# Reading the interface between a minibinder and a DUF3850 domain

The starting design is a 92-residue minibinder that lays its first strand alongside the N-terminal strand of its target, a DUF3850 domain-containing protein. Every structure and outcome here comes from computation, so the comparisons reflect predictions and not measured binding.

Target sequence: MTTHYLKIDSHWYELLSDGIKTHEVRRGDRDFQKGDQIYFKVGSSERIVYRPWTITHVLHHWIGVADGYVVLSLEHPEKARREREYEARGRRNLKLRRSNAALRGVITRLRNQTGGQG

Starting binder: NLDNDLDDDIEMSLDGNKLRATFEGQTAEVTLPTPVKVKGPRFSPDGKRMVMEVEGDLSALKKPIEANGIRIRVSKDGKLVVEPADEPDLDQ

The predicted pose of the binder on its target:
Amino acid sequence: MTTHYLKIDSHWYELLSDGIKTHEVRRGDRDFQKGDQIYFKVGSSERIVYRPWTITHVLHHWIGVADGYVVLSLEHPEKARREREYEARGRRNLKLRRSNAALRGVITRLRNQTGGQG
Amino acid sequence: NLDNDLDDDIEMSLDGNKLRATFEGQTAEVTLPTPVKVKGPRFSPDGKRMVMEVEGDLSALKKPIEANGIRIRVSKDGKLVVEPADEPDLDQ
């Protein structure tokens, strides 16, 4: 996975942020791959936007796109964040179920010991 | 430039230990000894100089790397700097 730090004009960033624009056209001289992350510098800002966009597809060698350029399909950080949160909840749920099963096992063993039957 | 890279500020890509800087259609690269993590990149007001904190081994940059009009260096306070090679070196 490669992380890219790219410039974007503020009006294009607004369209990306609003979900109206979902793509970027860039020179293909920077090994862009699906799954790569982009942090944008917007307009004249000295700061990089703190949440990255994710490349979901790279269109190479398409009629109507100049040679040496690619089209990057981009996923909004808010969508990617929500998907990561959903997956993390699933992992926490599985971890809790495993811990609960382990605790039930301990309780059963303790009950058998304190029940004085054995 | 509507979706075109022709309006160049410094741009950078990092693939673990390979750093690539792009400026005005030209590229400079350095391969670091081990993967690094970049923190809080910031740009100078003119957009030409990029300065960042790095967690990792920057020993490959004991001397600045200059290629294709781009300088990659470490500042006096240990930050990674990517800039046009014709900019004054602020650490001198």

Binder Met12 and Leu14 pair through backbone hydrogen bonds with target Tyr5 and Thr3, while binder Glu11 forms salt bridges with target Arg26 and Arg30. The binder loop from Pro41 to Pro45 meets the stretch around target Glu46, and binder Pro41 and Met50 join Met12 against target Tyr5.

Each candidate makes swaps in the parent, meaning the best binder so far.

## The paired strand and its surroundings

Swapping Gly25 to Tyr gives a far poorer predicted binder. This loop glycine only brushes target Arg27, and with tyrosine there is no reliable placement of the binder. The loop may need glycine's backbone freedom or lack room for a ring.

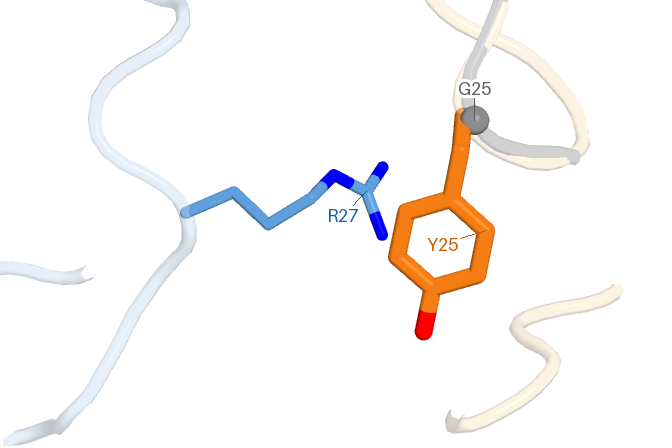
Gly25 to Tyr near target Arg27, overlaid on the parent's pose, with the old residue gray, the new one orange and the target blue. Throughout, dashed lines are the polar contacts of just the one model drawn; the description keeps to bonds found in a majority of the models.

Leu2 to Met, Ser13 to Glu, Leu14 to Ala and Thr22 to Val together come out far behind in the prediction. In the parent, Leu2 rests on target Trp12, Ser13 hydrogen-bonds to target His4, Leu14 pairs with target Thr3, and Thr22 grazes target Asp29 and Arg30. The candidate has no convincing docked arrangement. Disturbing the paired strand is a plausible cause, but no single swap can be blamed.

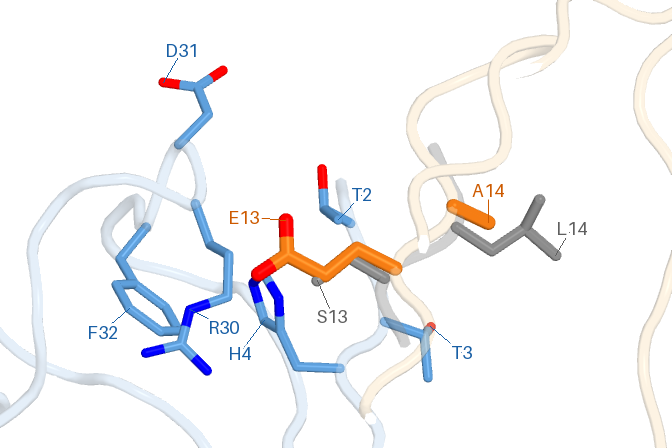
Ser13 to Glu and Leu14 to Ala on the parent's pose, with target Thr2, Thr3, His4 and Arg30 among the residues shown.

Gln26 to Lys is predicted to improve binding, and this candidate becomes the parent. Neither residue at this third-strand position keeps a steady contact with the target. Elsewhere, binder Asp7 gains packing and a salt bridge with target Lys7, so the benefit may be indirect, though the contacts do not show how it arises.

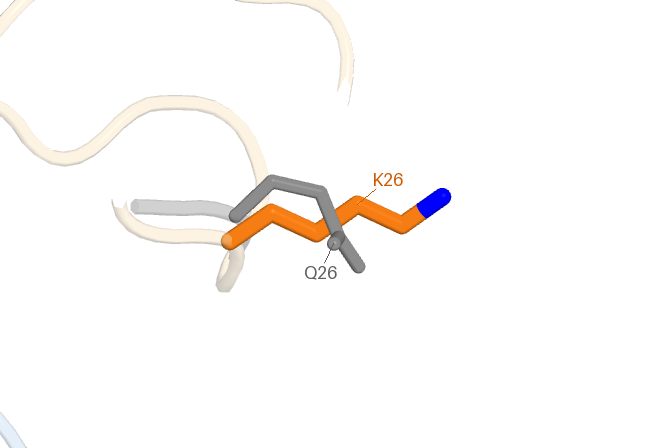
Gln26 to Lys, with no target residue near enough to draw.

With Met12 to Phe, the design is expected to be a much weaker binder. Phenylalanine keeps both the backbone bond and the packing with target Tyr5. However, binder Asp9 loses its salt bridge to target Lys41, and binder Phe43 stops leaning on target Glu46. A rigid ring in place of flexible methionine may shift the neighboring contacts.

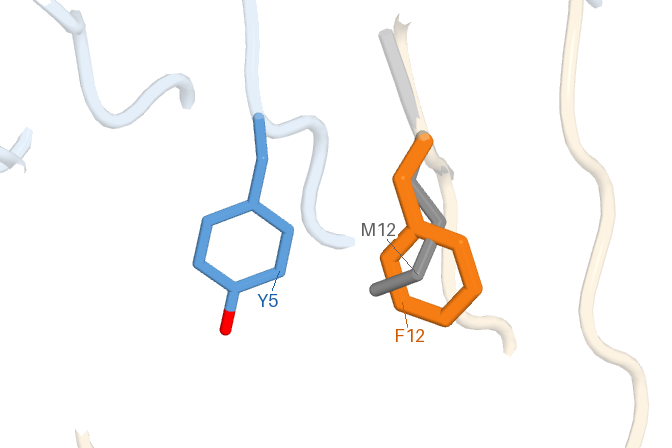
Met12 to Phe beside target Tyr5.

Leu14 to Gln comes out far behind in the prediction. The backbone bond to target Thr3 survives, and binder Arg42 even gains a salt bridge with target Glu46, so the contacts do not explain the drop. Leucine's shape and hydrophobicity may help support the strand itself.

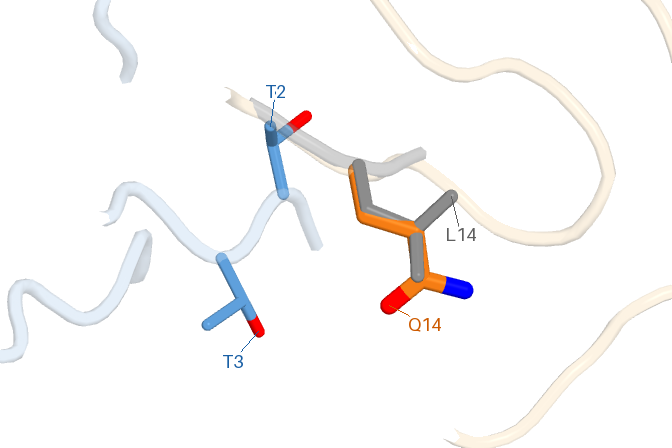
Leu14 to Gln beside target Thr2 and Thr3.

## The loop facing target Glu46 and the patch around target Tyr5

Changing Pro45 to Asp is predicted to impair binding severely. The proline only skims target Glu46, whereas aspartate puts a negative charge beside that acid. Repulsion and a looser loop could both contribute. Binder Asp7 also loses its hold on target Lys7, and binder Arg20 no longer lies against target Arg30.

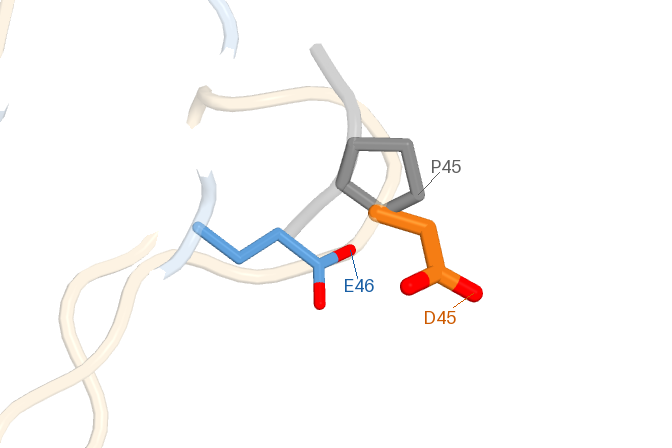
Pro45 to Asp next to target Glu46.

A candidate combining Asn4 to Glu, Leu14 to Phe, Arg42 to Ala and Pro45 to Leu is a far poorer predicted binder. The parent's Asn4 and Pro45 lightly touch target Arg26 and Glu46, its Leu14 pairs with target Thr3, and its Arg42 lies against target Arg47. Alanine removes that like-charge pairing, yet the binder cannot be placed with confidence. The strand and loop changes cannot be separated here.

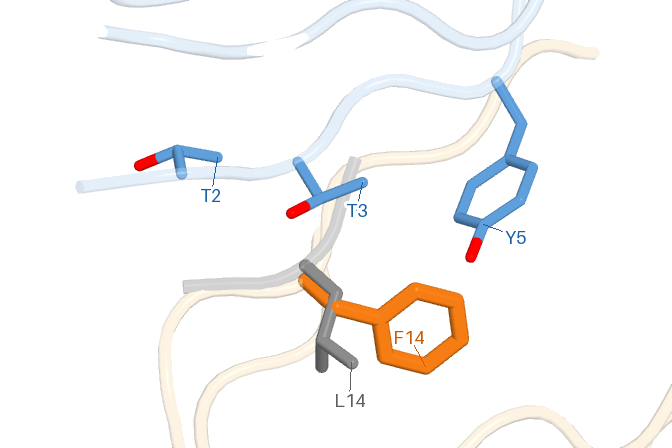
Leu14 to Phe with target Thr2, Thr3 and Tyr5.

The prediction also puts Asp5 to Glu, Asp9 to Gly, Pro45 to Gly and Met50 to Trp far behind as a set. No dependable complex emerges. In the parent, Asp5 touches target Arg27, Asp9 bridges target Lys7 and Lys41, Pro45 skims target Glu46, and Met50 meets target Tyr5. Glycine cannot supply those salt bridges and tryptophan may crowd the tyrosine, but neither effect is isolated.

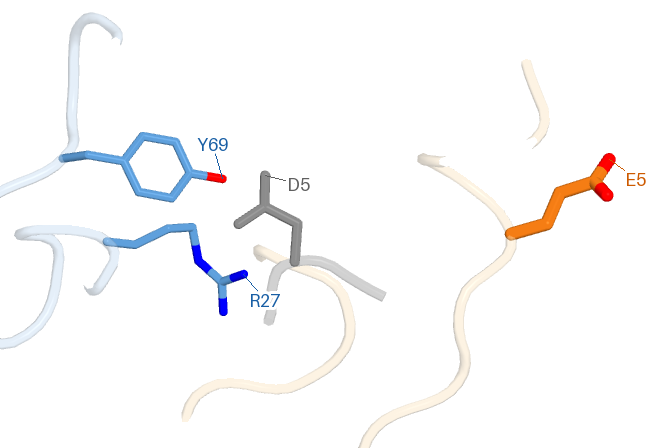
Asp5 to Glu overlaid on the parent's pose, with target Arg27 and Tyr69.

Phe43 to Leu alone is expected to make a much weaker binder. The parent's phenylalanine sits against target Lys41 and Glu46 and shares a backbone hydrogen bond with the latter. With leucine, the docking becomes uncertain. A broad ring may cover the carbon-rich stems of these charged side chains in a way leucine cannot.

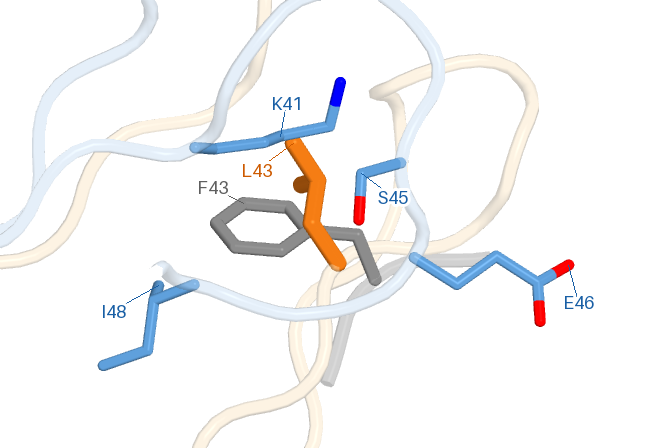
Phe43 to Leu on the parent's pose, among target Lys41, Ser45, Glu46 and Ile48.

Met50 to Leu, in the fifth strand, is predicted to impair binding sharply. Methionine reaches target Tyr5, while the leucine candidate has no trustworthy bound position. Both side chains are hydrophobic, which suggests that methionine's length and unbranched shape matter.

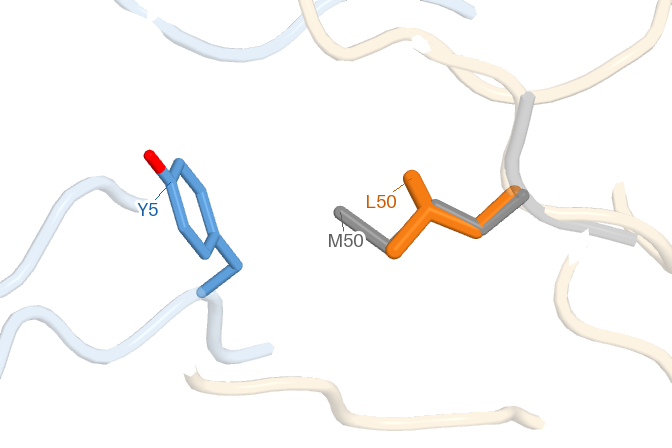
Met50 to Leu on the parent's pose, beside target Tyr5.

Arg42 to Gln comes out behind in the prediction, though less dramatically. Arginine lies against target Arg47 despite their shared charge, whereas glutamine only grazes target Glu46 and Tyr50. The packing may be worth more than the repulsion costs, so a like-charge pair is not automatically something to remove.

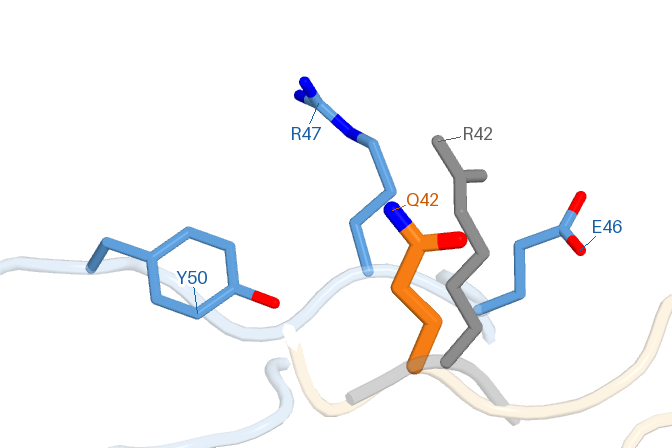
Arg42 to Gln with target Glu46, Arg47 and Tyr50.

Combining Met12 to Phe, Asp15 to Asn, Thr34 to Ser and Met50 to Leu yields a far poorer predicted binder. Both parent methionines contact target Tyr5, its Asp15 rests on target Thr2, and its Thr34 has no lasting target contact. The candidate's placement is unresolved. Each methionine swap is already costly alone, so those swaps could account for the result.

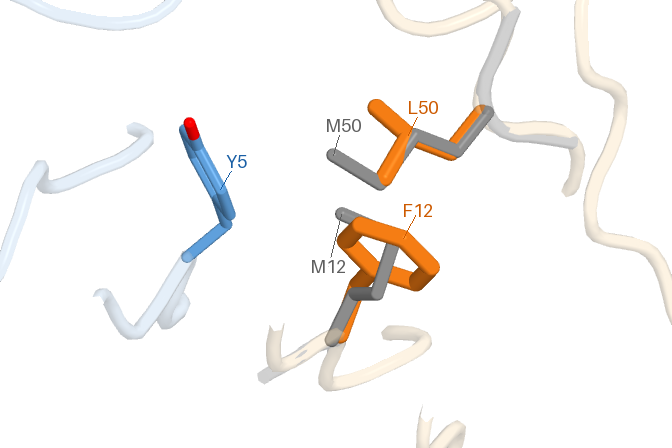
Met12 to Phe and Met50 to Leu around target Tyr5, overlaid on the parent's pose.

## The charged flanks and the end of the strand

Asn4 to Asp, Glu11 to Phe, Leu14 to Phe and Arg42 to Leu are together predicted to impair binding greatly. The parent's Glu11 touches target Leu6, hydrogen-bonds to the backbone of target Lys7 and bridges target Arg26 and Arg30. Phenylalanine cannot make those polar interactions, and no reliable pose is found. That swap is a natural suspect, but the others alter residues next to target Arg26, Thr3 and Arg47.

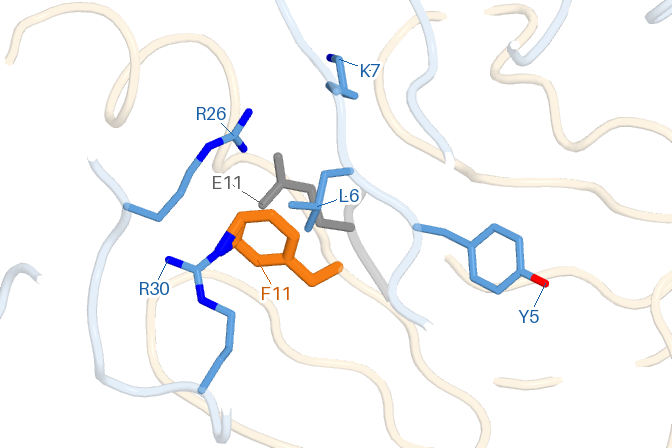
Glu11 to Phe with target Tyr5, Leu6, Lys7, Arg26 and Arg30.

Leu2 to Phe, Asp9 to Glu, Arg20 to Lys and Gly40 to Ala together come out ahead in the prediction, and all join Lys26 in the new parent. Binder Phe2 rests on target Trp12, whereas the previous parent's leucine lies on target Val25. Binder Glu9 preserves the salt bridges to target Lys7 and Lys41 with a longer side chain. Binder Lys20 trades packing against target Arg30 for a hydrogen bond to the backbone of target Asp29, and binder Ala40 gives up glycine's faint contact with target Tyr50. Aromatic packing and the acid's extra reach might help, but the gain belongs to the whole set.

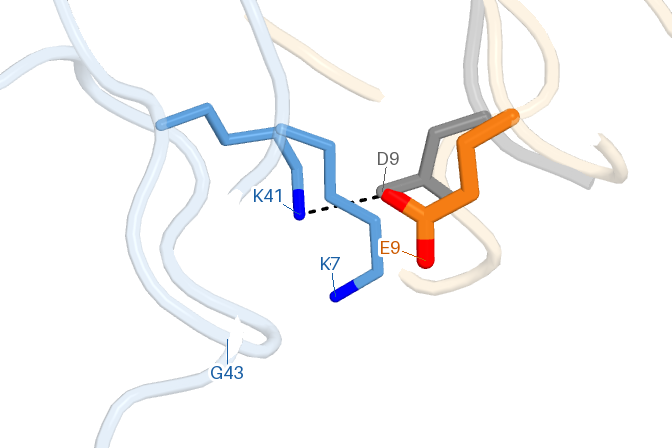
Asp9 to Glu with target Lys7, Lys41 and Gly43.

Thr22 to His leaves predicted binding about level, so the parent stays. From the second strand, histidine turns glancing contacts into hydrogen bonds with target Asp29 and Arg30, and binder Phe43 gains contact with target Ile48. Meanwhile, binder Phe2 leaves target Trp12 and binder Lys20 loses its bond to target Asp29. The gains and losses may cancel.

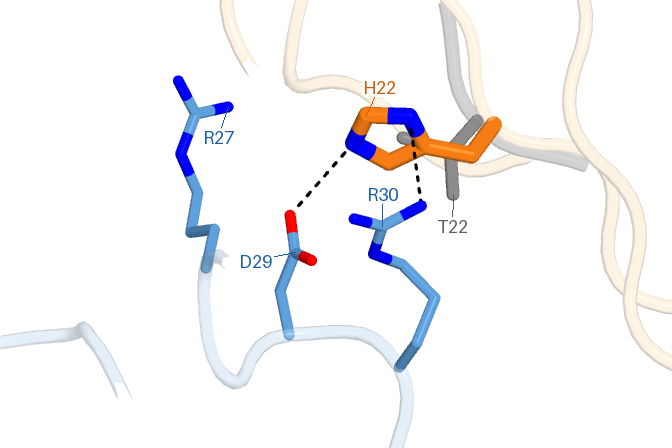
Thr22 to His with target Arg27, Asp29 and Arg30.

Swapping Thr27 to Asn makes little difference to the prediction and is not kept. The third-strand threonine brushes target Asp29, and asparagine adds only a light touch on target Arg30. Binder Asp7 gains a salt bridge with target Arg27, while binder Phe2 loses target Trp12, perhaps another even trade.

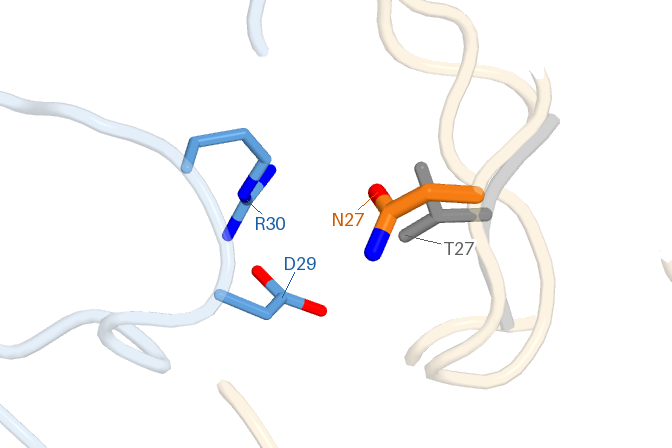
Thr27 to Asn near target Asp29 and Arg30.

With Leu14 to Phe, Lys20 to Ile, Arg42 to Tyr and Gly47 to Ala, the candidate is expected to be a much weaker binder. The parent residues meet target Thr3, Asp29, Arg47 and, faintly, Lys41, respectively, but the candidate has no credible docking. Isoleucine cannot reproduce lysine's side-chain hydrogen bond, and binder Phe14 recurs from other poor combinations, though the cause remains open.

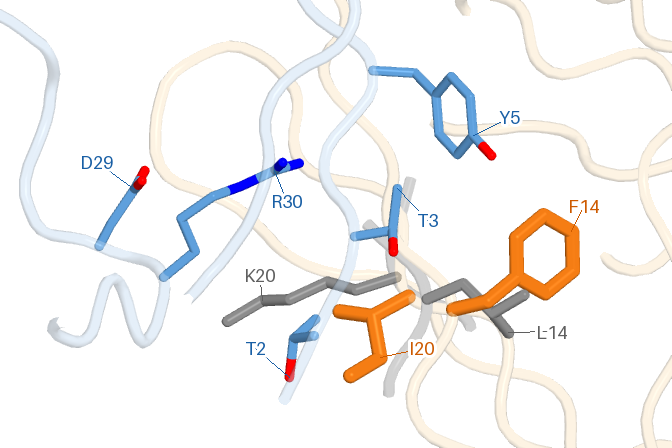
Leu14 to Phe and Lys20 to Ile with target Thr2, Thr3, Tyr5, Asp29 and Arg30.

Asp15 to Tyr falls far behind in the prediction. Tyrosine keeps the contact with target Thr2 and adds target Met1. Binder Phe43 gains target Ile48, while binder Phe2 loses target Trp12. That loss also occurs in candidates that stay level, so the contacts do not explain a drop this large.

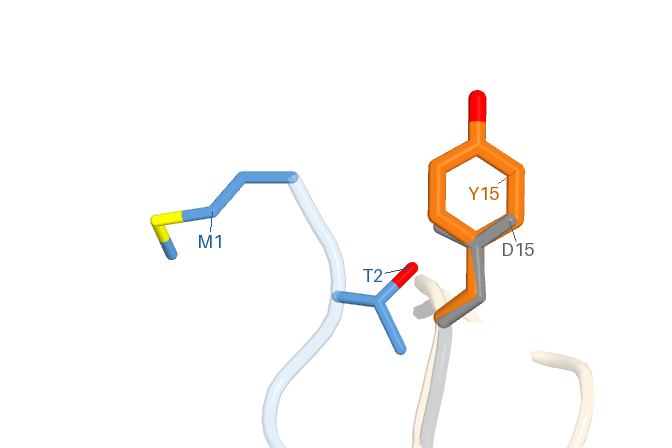
Asp15 to Tyr beside target Met1 and Thr2.

## The whole interface

The best design carries Leu2 to Phe, Asp9 to Glu, Arg20 to Lys, Gln26 to Lys and Gly40 to Ala. It is a far better predicted binder than the start, with a confidently modelled interface.

Final binder: NFDNDLDDEIEMSLDGNKLKATFEGKTAEVTLPTPVKVKAPRFSPDGKRMVMEVEGDLSALKKPIEANGIRIRVSKDGKLVVEPADEPDLDQ

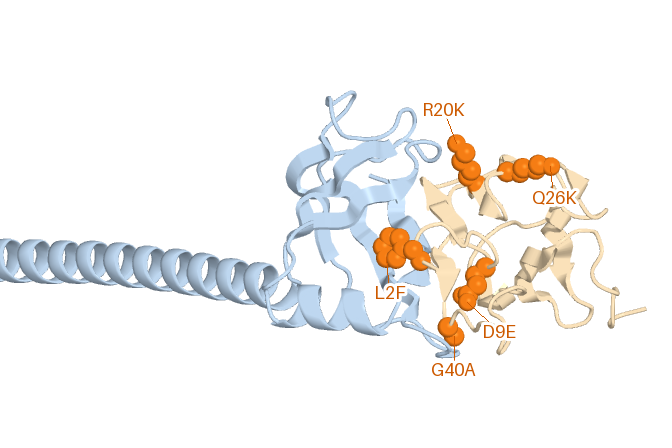
The final complex, with the target pale blue, the binder pale orange and side chains that differ from the start as orange spheres.

The predictions favor a binder strand paired with target Thr3 to Tyr5, keeping binder Leu14 and Asp15. Around target Tyr5 they prefer flexible methionines at binder positions 12 and 50. In the loop facing target Glu46 and Arg47, they favor binder Arg42, aromatic Phe43 and Pro45.

Acids at binder positions 9 and 11 complement the target's lysines and arginines, although both positions change only in combined swaps. The same caution applies to binder Phe2 against target Trp12 and binder Lys20 near target Asp29. Binder Lys26 helps the prediction on its own, without a steady target contact.

The predictions argue against an acid beside target Glu46, tyrosine at binder positions 15 or 25, and treating hydrophobic residues as interchangeable at binder positions 12, 43 and 50.